Minibinder variants against a DUF1016 N-terminal domain-containing protein

The target was a bacterial DUF1016 N-terminal domain-containing protein.

Target sequence: MNSDHQSTHYETLLSEISKQILQSRYRAARLVNRELLLLYFAVGKRLSEKVAAEKWGTKVLEQLSADLQKQLPGLRGFSHRNLKNMRQFAEEYDQLIGQSSTAQLQTCCLTRKR

Starting binder sequence: DLTEEFHEEFDRIAEDFNKGARLALAEPSPEEKRRALNRVKENLERDMRELREKYRRLGMLSEEDVEDLNYTEGVFLAAYEFLMAMVQ

Co-folded model of the target and the binder:
Amino acid sequence: MNSDHQSTHYETLLSEISKQILQSRYRAARLVNRELLLLYFAVGKRLSEKVAAEKWGTKVLEQLSADLQKQLPGLRGFSHRNLKNMRQFAEEYDQLIGQSSTAQLQTCCLTRKR
Amino acid sequence: DLTEEFHEEFDRIAEDFNKGARLALAEPSPEEKRRALNRVKENLERDMRELREKYRRLGMLSEEDVEDLNYTEGVFLAAYEFLMAMVQ
């Protein structure tokens, strides 16, 4: 009996299981990232509308960030600089994809099954 | 002010992604668009890694800063996937 042959079968199984675990973790991370994208874009759109309509400046975004973090303890990723970046991102995406970018993002990000 | 420098570098990475994506989608063919988008993703990953390494060595990364970086990189990676799926 060839022990290298048995070891090869074990190593093949180990490699296959490891690959499946990593692929599952990768898919889970992508789903989370898609939810973050949808939120990032939605907040950015609202900010873009308010900045244009009400001439909001940097200090308003600082206050909004602080208030959001007070209301939602543990909130991460919503510094005033990230709020600014969310607004810029949403404006760029509208230029890249056109008027329907919200619907296209929601379809792409949400039509994947749970 | 090292805190200010960190935030300016972070903002530049975000701006570079958006500009790079716009330029990539302006390429004339789907193959050229995909190649340019891949370069945008690679630049994002490199720039984020270098930013983290620089400020980690300096002891300047707060938990909030790390979470901001992680959030933004995740969003931009999802945006890359979305744009790649749209390229005809």

All structures and outcomes here were predicted by computer, and none was confirmed by experiment.

1. The binder changes R22->F and V75->A were made together. R22, in helix 1, formed a salt bridge with target E92 and touched L96, while V75, in helix 3, sat among target L36, L37, Y40 and F89. Predicted affinity was far lower than for the parent, the best design so far, and no reliable bound structure emerged. Losing the salt bridge may have contributed, but this variant could not separate the two changes.

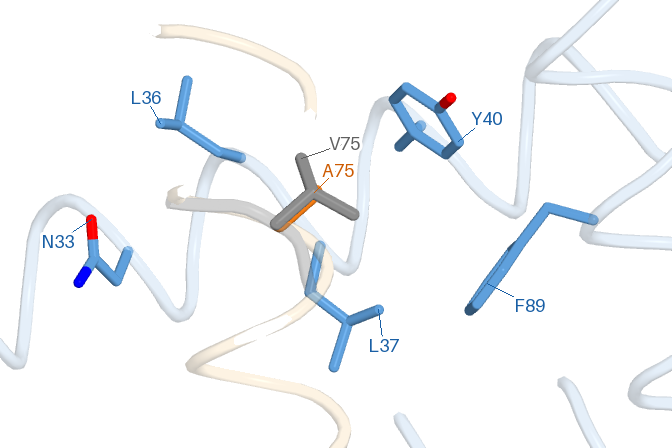
Binder V75->A near target L36, L37, Y40 and F89, with the old side chain gray, the new one orange and target residues blue. The close-ups each come from a single predicted structure, whose polar contacts are dashed; the text follows the consensus of the predictions, so the two can differ.

2. Y71->M and V75->M put two methionines in binder helix 3. Y71 had rested against target L36, Y40, G77 and F78, beside the hydrophobic patch around V75. The variant had lower predicted affinity. Both methionines lost target L36 while keeping their other partners, so these flexible chains may have fitted the patch less snugly.

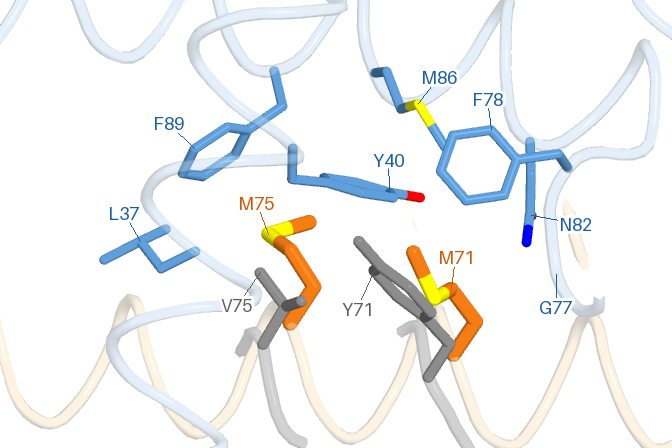
Binder Y71->M and V75->M with target L37, Y40, G77, F78 and F89.

3. F76->M replaced a binder ring that lay against target F89. Predicted affinity fell. M76 still reached F89, which suggests that a flat, rigid aromatic ring suited this spot better than a flexible hydrophobic chain.

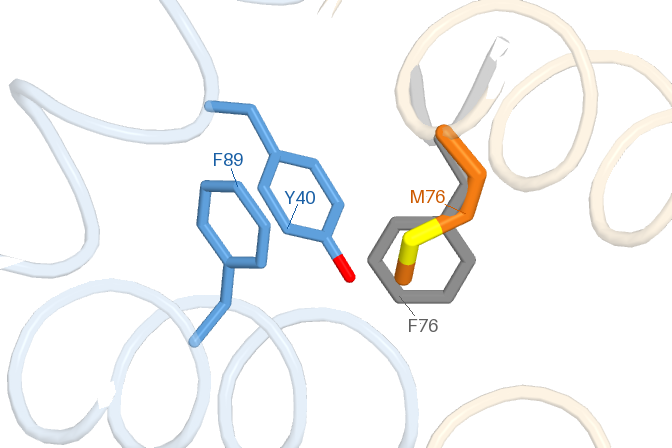
Binder F76->M beside target Y40 and F89.

4. This variant combined A21->V, A78->D and L83->V. Binder A78 sat against target N33 and L37, whereas A21 and L83 only grazed target L96 and Y93, respectively. Predicted affinity was much lower, and the binder could not be placed with confidence. Burying a carboxylate beside target L37 was a plausible cause, although no change was tested alone.

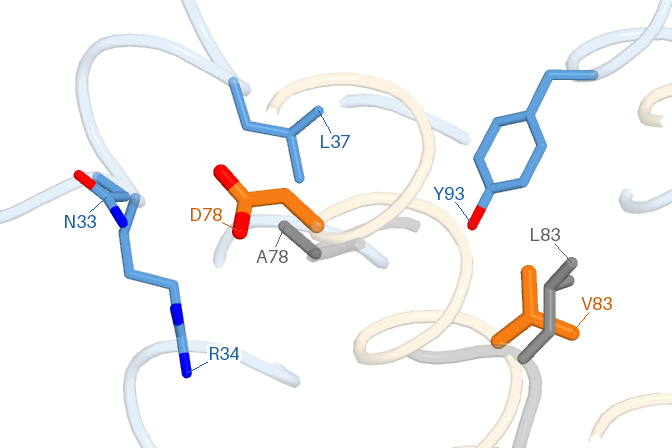
Binder A78->D and L83->V with target N33, R34, L37 and Y93.

5. Y71->S and V75->G shortened two binder residues that together covered target L36, L37, Y40, G77, F78 and F89. The result was far lower predicted affinity, with no dependable model of the complex. The pair probably removed too much nonpolar surface, and glycine may also have loosened helix 3.

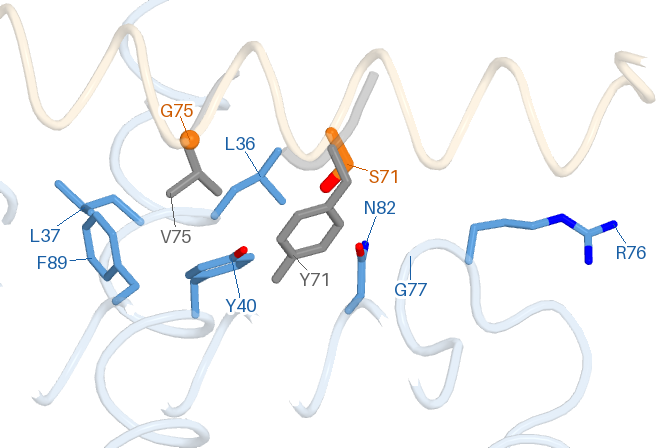
Binder Y71->S and V75->G laid onto the parent's pose, near target L36, L37, Y40, G77 and F89.

6. D11->N accompanied R22->F in binder helix 1. D11 had brushed target N85, and R22 had paired with target E92 next to L96. Predicted affinity dropped sharply, leaving the binding arrangement uncertain. Suspicion fell on R22->F, shared with variant 1, though an effect of neutralizing D11 could not be excluded.

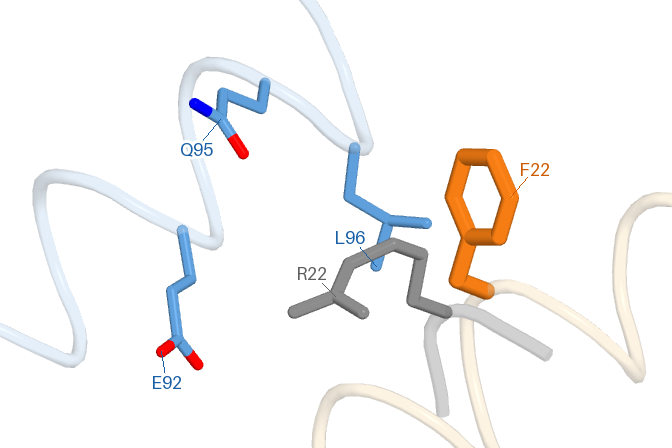
Binder R22->F near target E92, Q95 and L96.

7. E15->L altered a binder helix 1 residue that had no consistent partner on the target. Predicted affinity was essentially unchanged, and the parent was kept. L15 only skimmed target Q88, probably burying too little surface to matter.

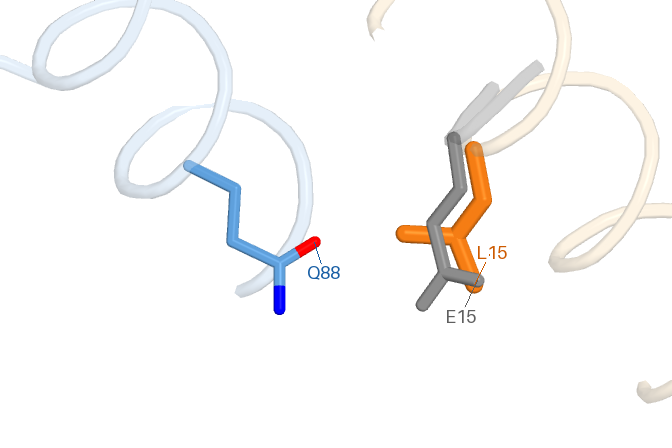
Binder E15->L beside target Q88.

8. R22->I was paired with F76->A. In the parent, R22 engaged target E92 and L96, and F76 met target F89. Predicted affinity came out lower. I22 kept only a faint contact with L96, and A76 had no stable contact. The missing salt bridge, the missing ring or both could explain the loss.

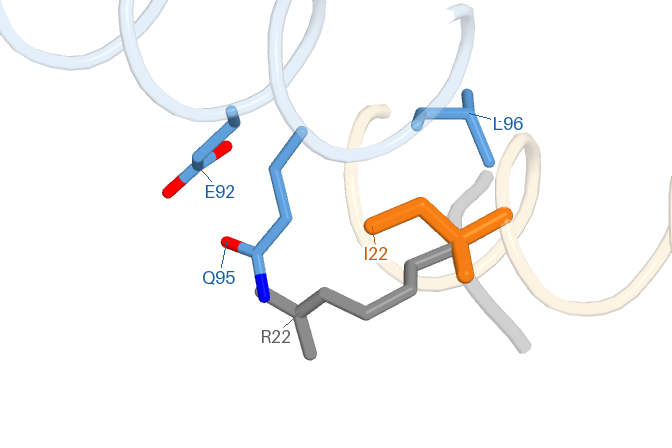
Binder R22->I near target E92, Q95 and L96.

9. A21->G and L83->Y changed binder residues in marginal contact with target L96 and Y93, respectively. Predicted affinity was lower than the parent's. Y83 settled against Y93, while G21 lost its contact. Elsewhere, binder R22 and Y71 gained packing with target E92 and R76, but binder D68 lost its hydrogen bond to target S79 and its contact with N82, and Y71 left target F78. The larger ring may have shifted helix 3, or glycine may have weakened helix 1.

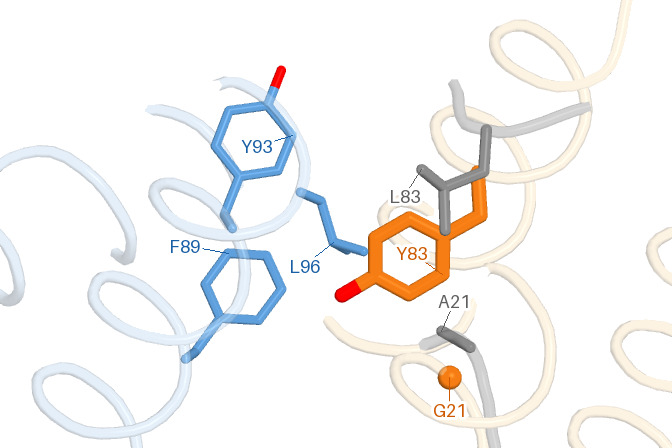
Binder L83->Y and A21->G with target F89, Y93 and L96.

10. R22->F was made alone, at the binder residue that contacted target E92 and L96. Predicted affinity was far lower, and no trustworthy complex was obtained. This change was therefore sufficient to produce a loss like those in variants 1 and 6. Since the variant carrying I22 suffered less, the bulky ring probably imposed a cost beyond the broken salt bridge.

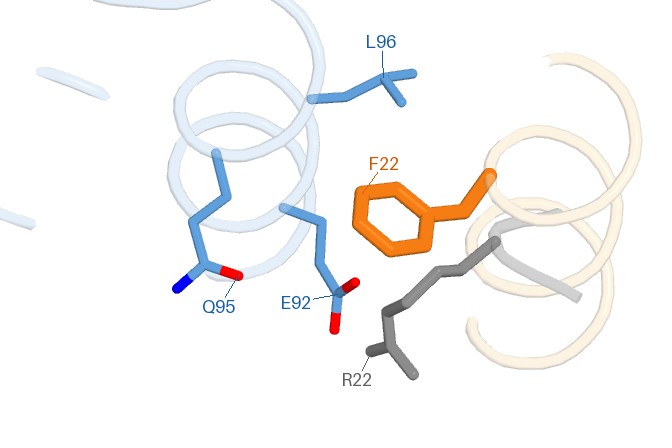
Binder R22->F with target E92, Q95 and L96.

11. E67->A and Y71->I were combined in binder helix 3. E67 had leaned on target R76, and Y71 on target L36, Y40, G77 and F78. Predicted affinity was higher, and this variant became the parent. A67 still touched R76, while I71 retained only Y40, so the contacts did not explain the gain. Alanine may have steadied the helix, or the smaller isoleucine may have eased the fit.

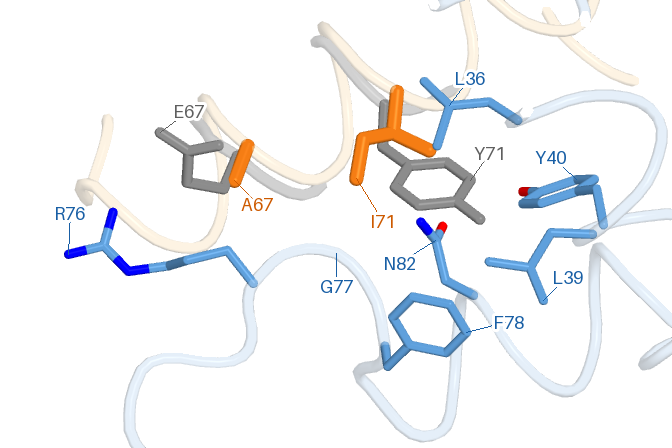
Binder Y71->I and E67->A among target L36, Y40, R76, G77 and F78.

12. The binder next received H7->S, N18->L and M86->R. In the parent, these residues touched target R81, E92 and I97, respectively. Predicted affinity rose, and all three changes were carried forward. S7 hydrogen-bonded to R81, L18 lay against target F89 and E92, and R86 hydrogen-bonded to target Q104. Binder F6 and F10 also reached R81, and binder E64 met target S79. Leucine may have extended the hydrophobic interface and serine may have let helix 1 approach more closely, but the individual contributions were not resolved.

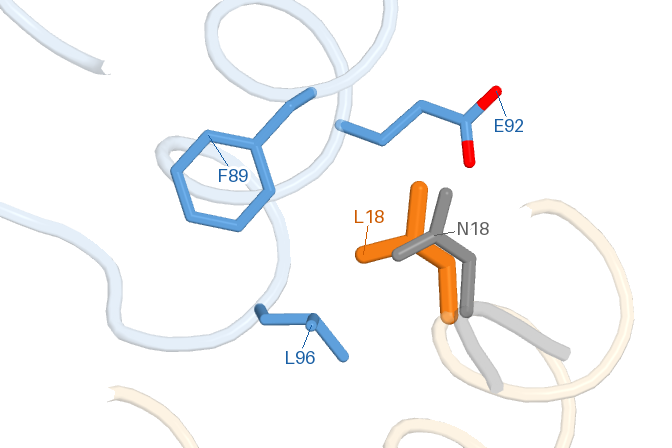
Binder N18->L near target F89, E92 and L96.

13. F10->W, F82->H and R86->Y were tried together. Binder F10 had touched target R81, F82 had nestled among target I97, Q104, L105 and C108, and R86 had hydrogen-bonded to Q104. Predicted affinity stayed about level, so the parent remained. W10 kept R81, H82 hydrogen-bonded to target Y93, and both H82 and Y86 contacted L105. Binder I71 gained target R76, while binder D68 lost a salt bridge to R81. Gains and losses may have roughly cancelled.

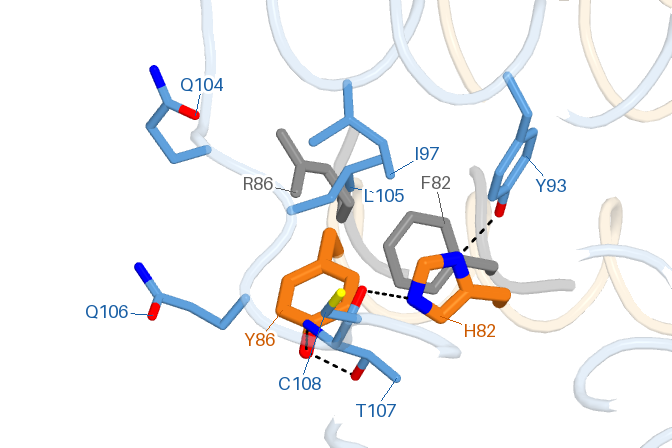
Binder F82->H and R86->Y with target Y93, I97, Q104, L105 and C108.

14. S7->A and F10->M changed two binder partners of target R81, the first a hydrogen-bonding hydroxyl and the second an aromatic ring. This lowered predicted affinity. A7 scarcely reached R81, and M10 made no lasting contact. Binder F6 and E64 lost their packing and D11 its salt bridge to target K84, although binder I71 and A79 picked up target R76 and L37. The start of helix 1 seemed to have lost its hold around R81.

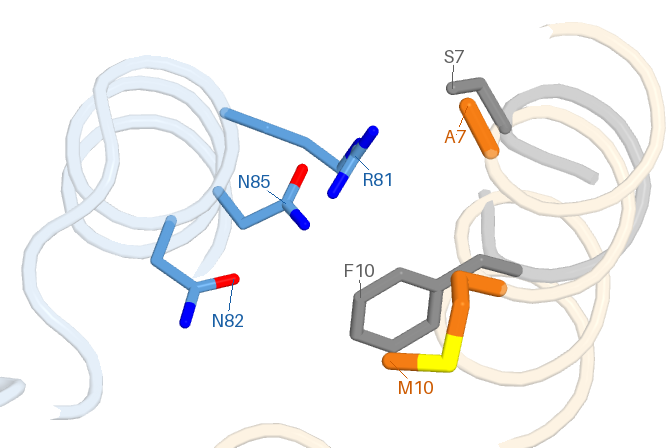
Binder F10->M and S7->A near target R81, N82 and N85.

15. This variant carried E15->D, T72->E and E81->M. Binder E15 had lightly touched target Q88, T72 had hydrogen-bonded to target Y40 and N82, and E81 had formed a salt bridge with target R30. A large fall in predicted affinity followed. D15 still grazed Q88, E72 traded the hydrogen bonds for a salt bridge with target R81, and M81 found no regular partner. Binder E64 also lost contact with target S79. The new charge pair probably could not make up for the polar interactions lost at positions 72 and 81.

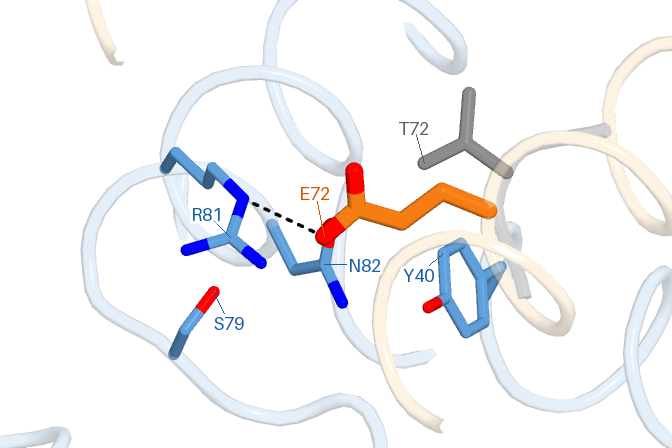
Binder T72->E among target Y40, S79, R81 and N82.

16. V75->A, on its own, trimmed the binder side chain that touched target L36, L37, Y40 and F89. With higher predicted affinity, the variant became the new parent. A75 kept L36 and Y40. Binder D11 gained a hydrogen bond to target N85, and binder E63 and D68 gained contacts with target R76 and G77. The small, helix-favoring residue may have let the binder seat more closely. This supported R22->F as the cause of the loss in variant 1, although the parent had since changed.

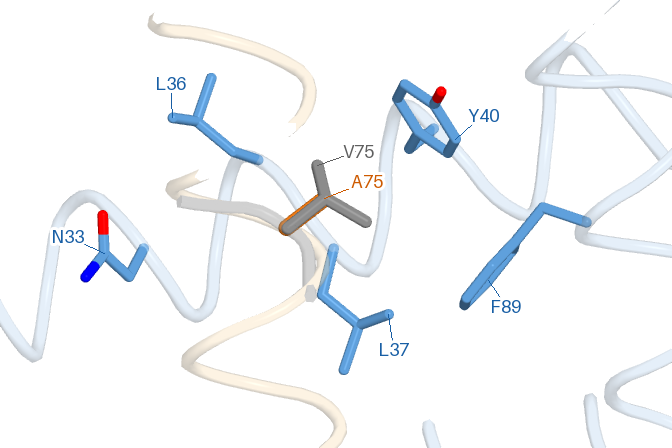
Binder V75->A with target N33, L36, L37, Y40 and F89.

17. E15->D, F76->M and A78->G were introduced together. Binder E15 had no persistent contact, F76 lay against target Y40 and F89, and A78 against target N33 and L37. There was little difference in predicted affinity, and the changes were not kept. M76 only brushed F89, and G78 made glancing contacts with target N33, R34 and L37. The thinner contacts did not explain this tolerance. F76->M alone had been costly in variant 3, so its effect may have depended on the surrounding sequence.

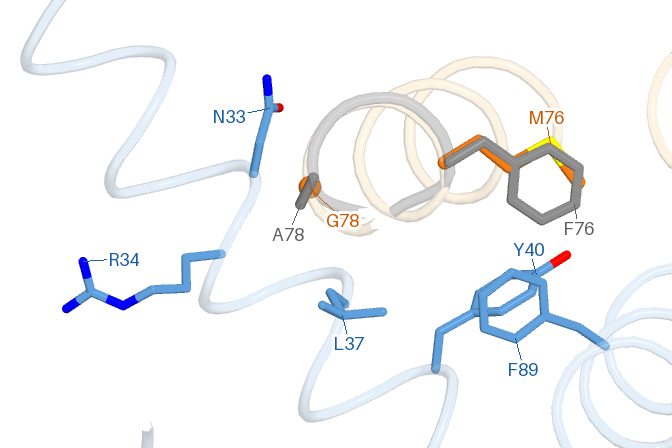
Binder A78->G and F76->M near target N33, R34, L37, Y40 and F89.

18. A78->R and E81->D altered binder helix 3 where A78 met target N33 and L37 and E81 paired with target R30. Predicted affinity was far lower, and no credible bound arrangement was found. Arginine may have been too large for the site and repelled by target R30 and R34, while the shorter aspartate may have struggled to reach R30.

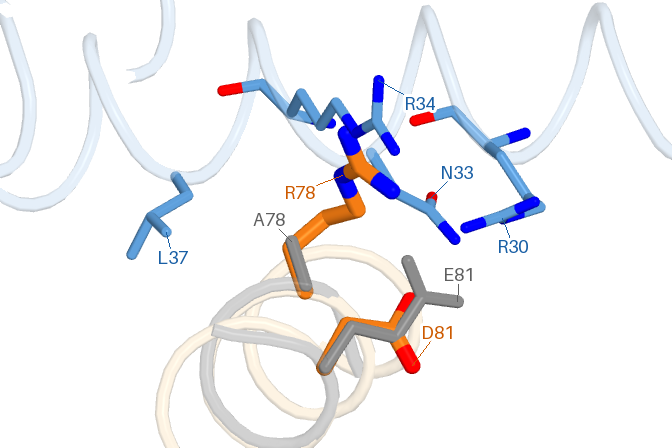
Binder A78->R and E81->D laid onto the parent's pose, near target R30, N33, R34 and L37.

The best design was variant 16, which carried H7->S, N18->L, E67->A, Y71->I, V75->A and M86->R. Its predicted affinity was far higher than that of the starting binder, and its interface was modelled with confidence.

Final binder sequence: DLTEEFSEEFDRIAEDFLKGARLALAEPSPEEKRRALNRVKENLERDMRELREKYRRLGMLSEEDVADLNITEGAFLAAYEFLMARVQ

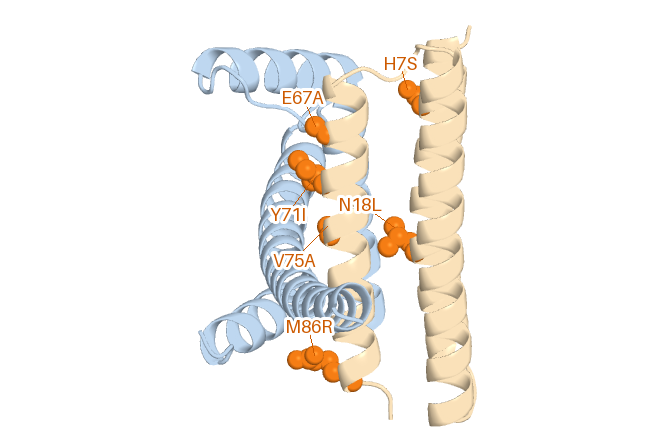
The whole final complex, with the target pale blue, the binder pale orange and side chains that differ from the start as orange spheres.

The predictions favored a binder whose helix 3 presented compact nonpolar residues, I71, A75 and A78, to the target patch around L36, L37 and Y40. Larger rings sat alongside, with binder F76 against target F89 and binder F82 among target Y93, I97 and L105, although each was replaced without net loss in one combination. Polar contacts bordered this core, linking binder D68 to target S79 and R81, binder T72 to target Y40 and N82, and binder E81 to target R30.

On helix 1, the clearest predicted preference was for a positively charged arginine at binder position 22, opposite target E92. Combined changes also supported a small hydrogen-bonding residue at 7 and an aromatic ring at 10 around target R81, with leucine at 18 beside target F89. The predictions argued against phenylalanine at binder position 22 and, on evidence from combinations only, against a charged residue at 78, serine at 71 together with glycine at 75, and giving up the polar contacts of T72 and E81 at once.